The target is a thioesterase from Halobacteriovorax: MDRVKFKIQGRTFFSWSLELHVEHMNYGNHLANDKVLTLCHEARVRWLRENNHTELDIDGKALIQADAMIMYKSQGYVGDSIQIDLSLGEFNSKSFSLYYSISNTESGAEIARVKTALLFFDYQTQSITSASSSFLDYLKEIKEREL

The starting design is a 94-residue minibinder: SLNIDLSEFEGSAELMSMAINIYMAGAMMLGDPEIVKEAKELIKKYIKKFPDDDDIQYLRNNSDRLLAFAKASGNEELIKEAKEALQILKDHLN

Backbone model:
């Protein structure tokens, strides 16, 4: 089975920085692989919150993660200052991709790269649904700023 | 059936590979060989439109997972469809 490879698309439209703590480490005293996805998830929640949204409520629609691709580049350690940069991939009325670049802010080293596929979902009908026109216009605006 | 308007996904390699992965995941969740038949048609279109796209290896890896799931389920039709989906991807990669 070959390793997954991909490149970050788009320009950064949101960033979140934090200091890595003991709780982020695995048994070998490195940033745990599962914590990479957890940190990316937190960054996404913070982005939505700044726009008065939650993953359960984006203009009445929920957001679920359908898939994730991860490239591990280098290690993270306790006390590292890291930054998670979000950029927008391709999207349509029902879905969008987010890219996440995780880096050490002092060294500039890339720790990990993540790509998630996100779907708009209606928990009442248990089905994939369309985003609001307002949220789609917002995504279009993000994409236009990147040109 | 997942009841997705596929025309919205056919505009780019990234959206099309996303749709294929959604169908593979749905097939595993529902145990439904008809969903795999739909995924096979998407795979054929994807390969035709984007023969050099980097996501092809990731799709192959997910198709391996689908076949492993199908074998564990004992569903003969699901196994057959999952094998065919995987073979399409393997043939293209070779």
């Amino acid at each position: 089975m070959d390793r997954v490879k991909f490149k970050i698309q788009g320009r950064t439209f949101f960033s979140w920085s934090l200091e890595l703590h003991v709780e982020h480490m695995n048994y070998g005293n490195h940033l745990a692989n599962d914590k990479v996805l957890t940190l990316c998830h937190e960054a996404r929640v913070r982005w939505l919150r700044e726009n008065n949204h939650t993953e359960l409520d984006i203009d009445g629609k929920a957001l679920i993660q359908a898939d994730a691709m991860i490239m591990y580049k280098s290690q993270g350690y306790v006390g590292d200052s890291i930054q998670i940069d979000l950029s927008l991939g391709e999207f349509n009325s029902k879905s969008f991709s987010l890219y996440y670049s995780i880096s050490n802010t002092e060294s500039g080293a890339e720790i990990a790269r993540v790509k998630t596929a996100l779907l708009f979902f209606d928990y009442q009908t248990q089905s994939i649904t369309s985003a609001s026109s307002s949220f789609l216009d917002y995504l279009k605006e993000i994409k236009e700023r990147e040109l | 059936s997942l009841n997705i308007d596929l025309s919205e996904f056919e505009g780019s390699a990234e959206l099309m590979s996303m749709a294929i992965n959604i169908y593979m995941a749905g097939a595993m969740m529902l145990g439904d060989p008809e969903i795999v038949k739909e995924a096979k048609e998407l795979i054929k279109k994807y390969i035709k439109k984007f023969p050099d796209d980097d996501d092809i290896q990731y799709l192959r890896n997910n198709s391996d997972r689908l076949l492993a799931f199908a074998k564990a389920s004992g569903n003969e039709e699901l196994i057959k469809e999952a094998k065919e989906a995987l073979q399409i991807l393997k043939d293209h990669l070779n």

The site spans the target's strands and nearby loops, where nonpolar M69, A117 and L119 lie among charged D67, E90, K94 and K115. Binder helices 1, 2 and 4 cover it. All structures and binding effects here are computational predictions that only experiments could confirm.

## Trial 1

How does the starting design fare with E8Y, E14D and I22L? It underperforms badly in silico and yields no reliable pose. Originally, binder E8 in helix 1 hydrogen-bonds to target N92 and S93 and pairs with K94. In helix 2, binder E14 bonds to target Y99 and K115, while I22 touches target L119. Removing one carboxylate and shortening another side chain may disrupt those polar contacts.

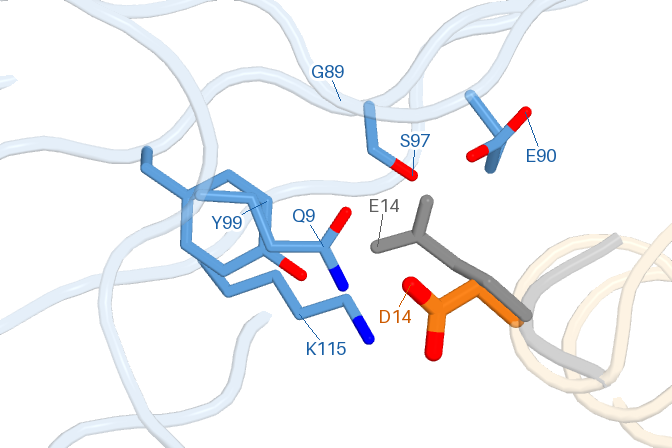
E14D laid onto the earlier pose near target E90, Y99 and K115, with the old side chain gray, the new orange and target residues blue. These views use one predicted model apiece and draw its polar contacts as dashes; the discussion ignores those that don't recur across predictions.

## Trial 2

What about I4V, E8F and N21R? They score far below the start, with no dependable placement. Valine shortens a binder loop residue resting on target I128, phenylalanine cannot pair with target K94, and arginine adds bulk near target D67. Any could contribute.

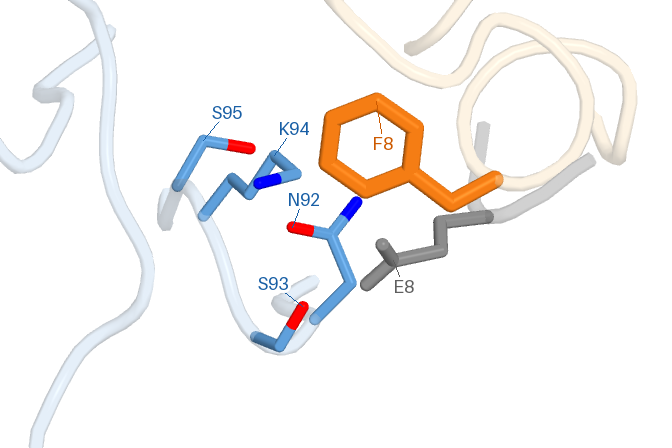
E8F beside target N92, S93 and K94.

## Trial 3

What follows from E14A and D55E? The pair is computed to be unfavorable, and its pose is uncertain. Both original binder residues form salt bridges with target K115, so removing one acid and lengthening the other may disturb that arrangement.

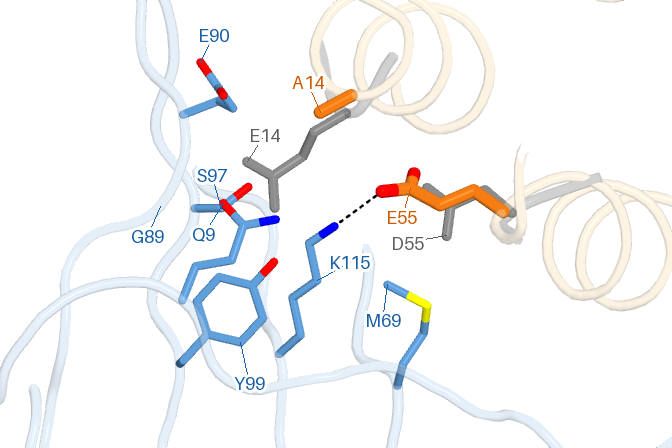
E14A and D55E near target E90, Y99 and K115.

## Trial 4

How do L15N, Q57Y and N61F compare? They score below the start. Binder L15 normally lies against target E90 and F91, where polar asparagine may fit poorly. The other substitutions put rings on helix 4 where it met target D2 and M1, though no trustworthy pose shows their effect.

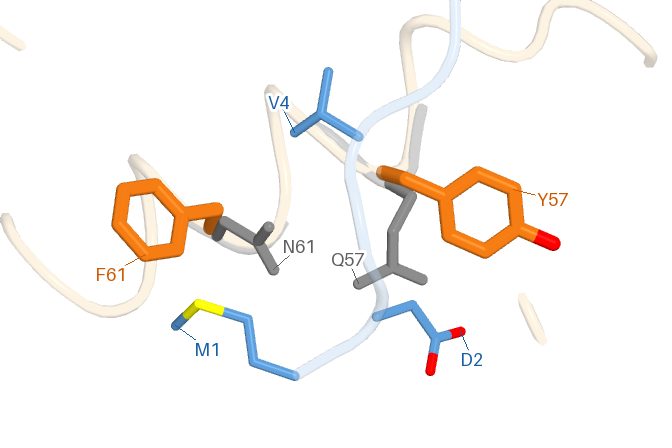
N61F and Q57Y laid onto the earlier pose near target M1, D2 and V4.

## Trial 5

What happens with F9R and L15M? The variant underperforms heavily in silico and cannot be placed confidently. Binder F9 rests against target N92 and S95. Exchanging its ring and the branched L15 for flexible chains, one charged, may loosen the packing.

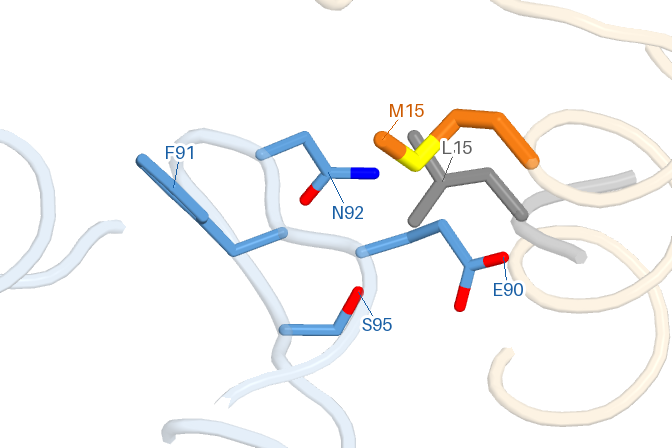
L15M beside target E90, F91 and N92.

## Trial 6

Where do E8L, I22M and D55L land? They score below the start, without a settled pose. Leucines cannot keep the salt bridges to target K94 and K115, a plausible cost, although methionine could also alter the fit against target L119.

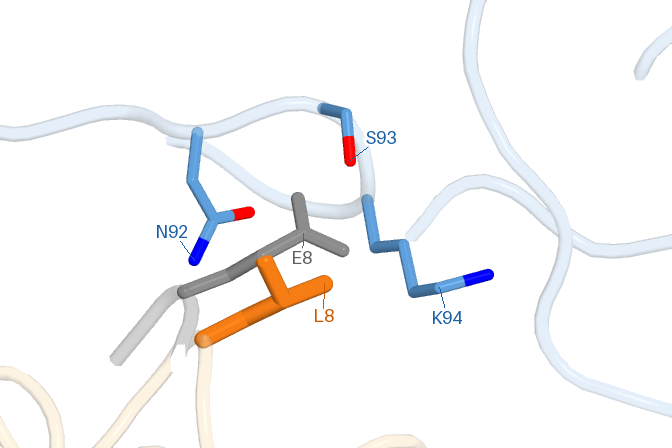
E8L near target N92, S93 and K94.

## Trial 7

What do F9Y, N61V and D64E bring? This design outperforms the start in silico and becomes the current lead, carrying all three forward. Binder Y9 preserves the ring's packing while its hydroxyl adds a hydrogen bond to target S95, which may explain the gain. Binder V61 grazes target V4 where asparagine met M1, and binder position 64 makes no lasting contact either way.

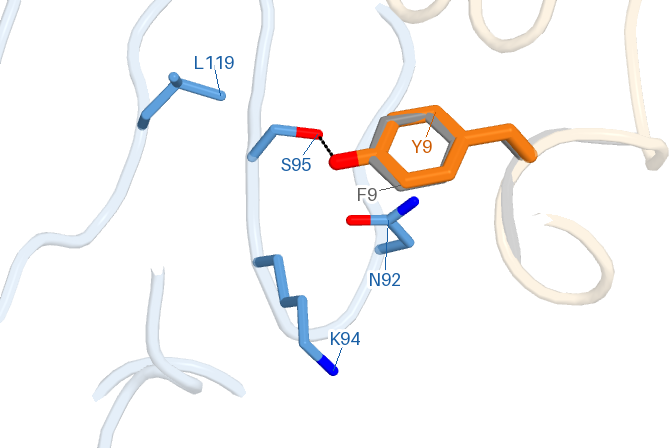
F9Y beside target N92 and S95.

## Trial 8

How does the current lead respond to I4T, E8Y and L15Y? The combination is computed to be strongly unfavorable, leaving the pose unresolved. Binder position 8 again loses its charge, threonine makes the partner of target I128 more polar, and Y15 may crowd target E90 and F91.

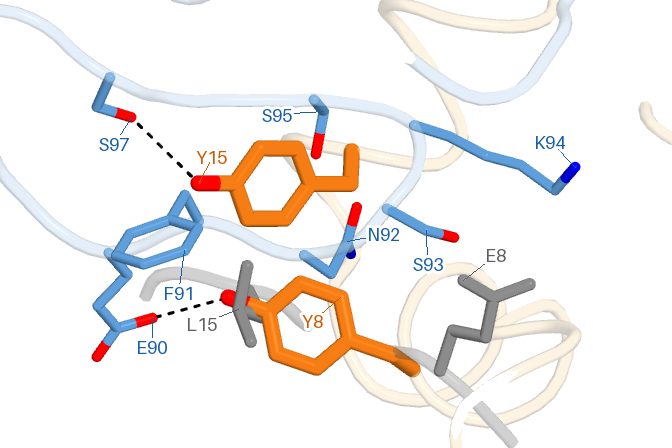
E8Y and L15Y near target E90, F91, N92 and K94.

## Trial 9

What is the effect of R60F, E64D and N94Q? They score below the current lead. None of these binder positions touches the target consistently, before or after. Binder Y58 loses its packing against target V4, but the contacts offer no clear explanation.

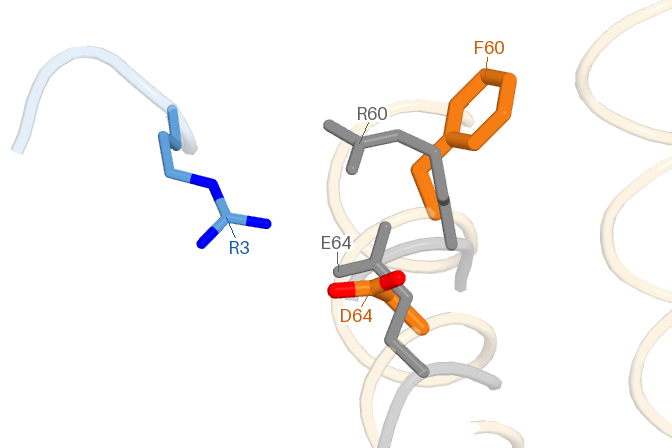
R60F and E64D with target R3.

## Trial 10

What comes of A25F and G26F? They score far above the current lead, and both are kept. In helix 2, alanine only brushed target A66 and glycine had no steady partner. Now F25 lies against target A66, while F26 reaches target L119, F121 and I128. The rings probably bury a hydrophobic patch that the small residues left uncovered.

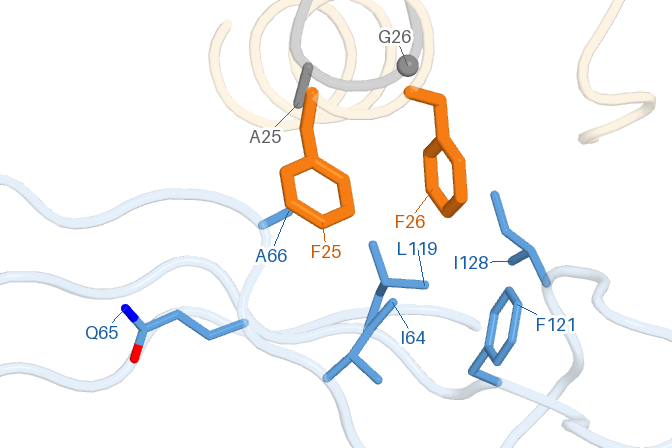
G26F and A25F near target A66, L119, F121 and I128.

## Trial 11

How do Y9T, Y58L and N62F perform? They underperform sharply in silico. Binder T9 gives up the ring's packing and the bond to target S95. In helix 4, L58 still meets target V4 and M69 and adds F6, but F62 replaces a hydrogen bond to target D67 with packing. Binder E8 also loses its salt bridge, so polar losses may outweigh the added nonpolar contact.

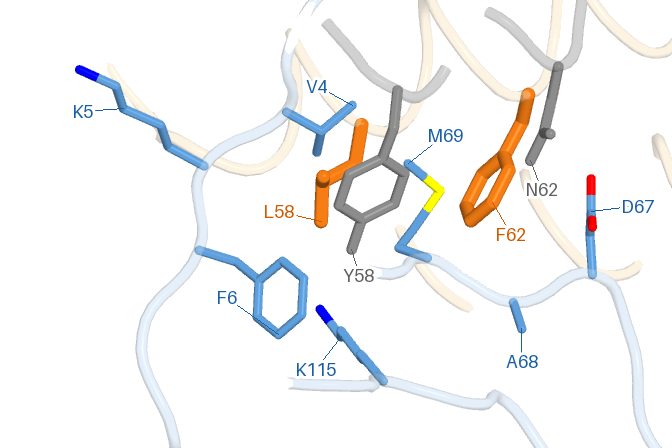
Y58L and N62F near target V4, F6, D67 and M69.

## Trial 12

What results from E14K, N21V and L30R? The set is computed to be favorable, and all three enter the current lead. Binder K14 gives up glutamate's hydrogen bonds, including those to target S97 and Y99, but rests against target Q9 and E90, probably relieving repulsion between acids. V21 keeps asparagine's contact with target D67. Where leucine had no steady partner, R30 hydrogen-bonds to the backbone of target Q126. Their contributions cannot be separated.

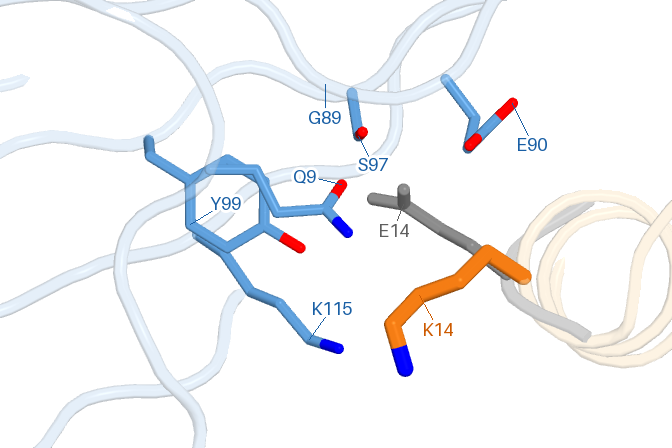
E14K near target Q9, E90 and Y99.

## Trial 13

Where do L2R, Y9F and K14N leave the design? It scores far below the current lead. Binder R2 loses leucine's contact with target I128, and F9 lacks the hydroxyl that bonded to target S95. N14 hydrogen-bonds to target E90 but offers no complementary charge and leaves target Q9. Each loss could matter.

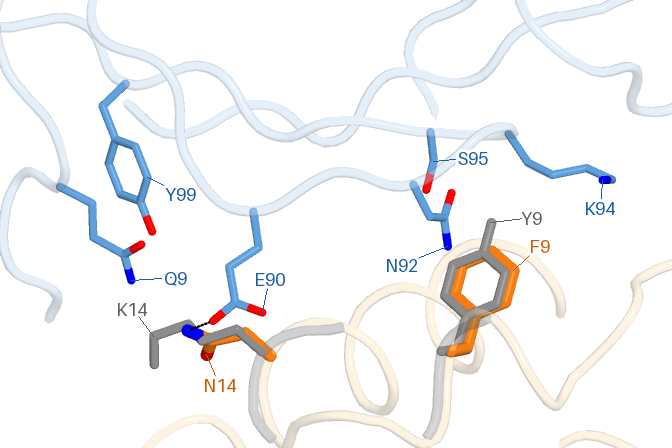
Y9F and K14N near target E90, N92 and S95.

## Trial 14

What about E8S with N62K? The pair underperforms in silico. Binder S8 still bonds to target N92 but no longer reaches S93 or K94. K62 turns a hydrogen bond with target D67 into a salt bridge, which apparently does not compensate and may itself disturb nearby packing.

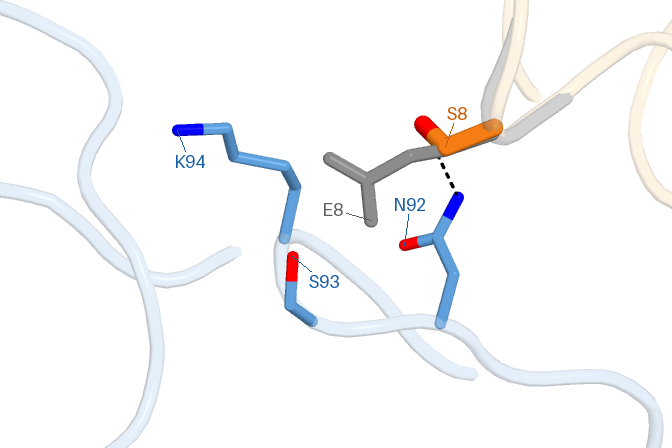
E8S beside target N92, S93 and K94.

## Trial 15

How do E8D and F26L fare? They are computed to be strongly unfavorable. Binder D8 retains the salt bridge to target K94 but loses the bonds to S93. L26 keeps target I128 while letting go of L119 and F121. Both preserve their general character, suggesting that reach and shape matter at one or both positions.

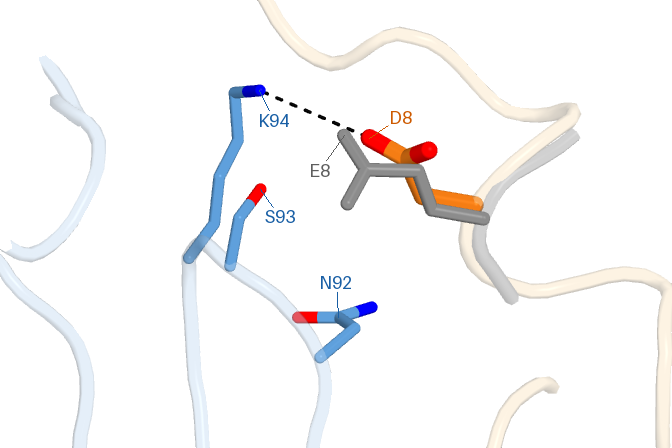
E8D beside target N92, S93 and K94.

## What the predictions favor

The best design comes from trial 12 and scores far above the start, carrying F9Y, E14K, N21V, A25F, G26F, L30R, N61V and D64E: SLNIDLSEYEGSAKLMSMAIVIYMFFAMMRGDPEIVKEAKELIKKYIKKFPDDDDIQYLRVNSERLLAFAKASGNEELIKEAKEALQILKDHLN

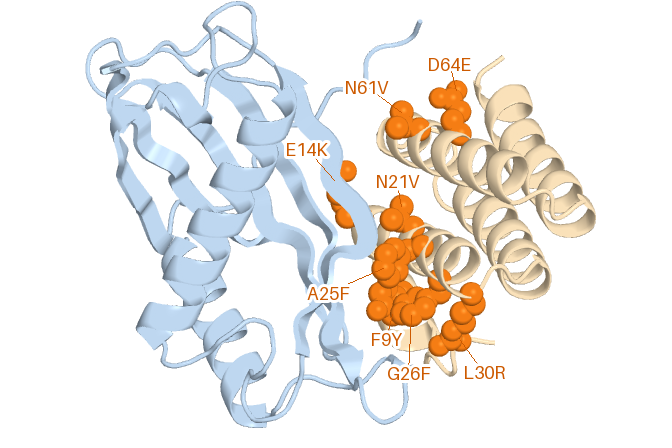
The final complex, with the target pale blue, the binder pale orange and side chains that differ from the start as orange spheres.

The predictions favor a hydrophobic face on binder helix 2. L15, M18 and I22 cover target F91, A117 and L119, and aromatic rings at 25 and 26 extend that cover to target I64, A66, F121 and I128. Nonpolar binder L2 and I4 also meet target I128.

Around this face, they favor matched polar groups on the binder: glutamate at 8 for target N92, S93 and K94, tyrosine at 9 for S95, lysine at 14 beside E90, and arginine at 30 for the Q126 backbone. On helix 4, D55 pairs with target K115, Y58 and N62 hydrogen-bond to target D67, and V61 meets target V4 and M69.

Because substitutions came in groups, these individual preferences are inferences. The predictions argue against replacing binder E8, shrinking the rings at 9 or 26, making positions 2, 4 or 15 polar, or exchanging the polar partners of target K115 and D67 for purely hydrophobic side chains.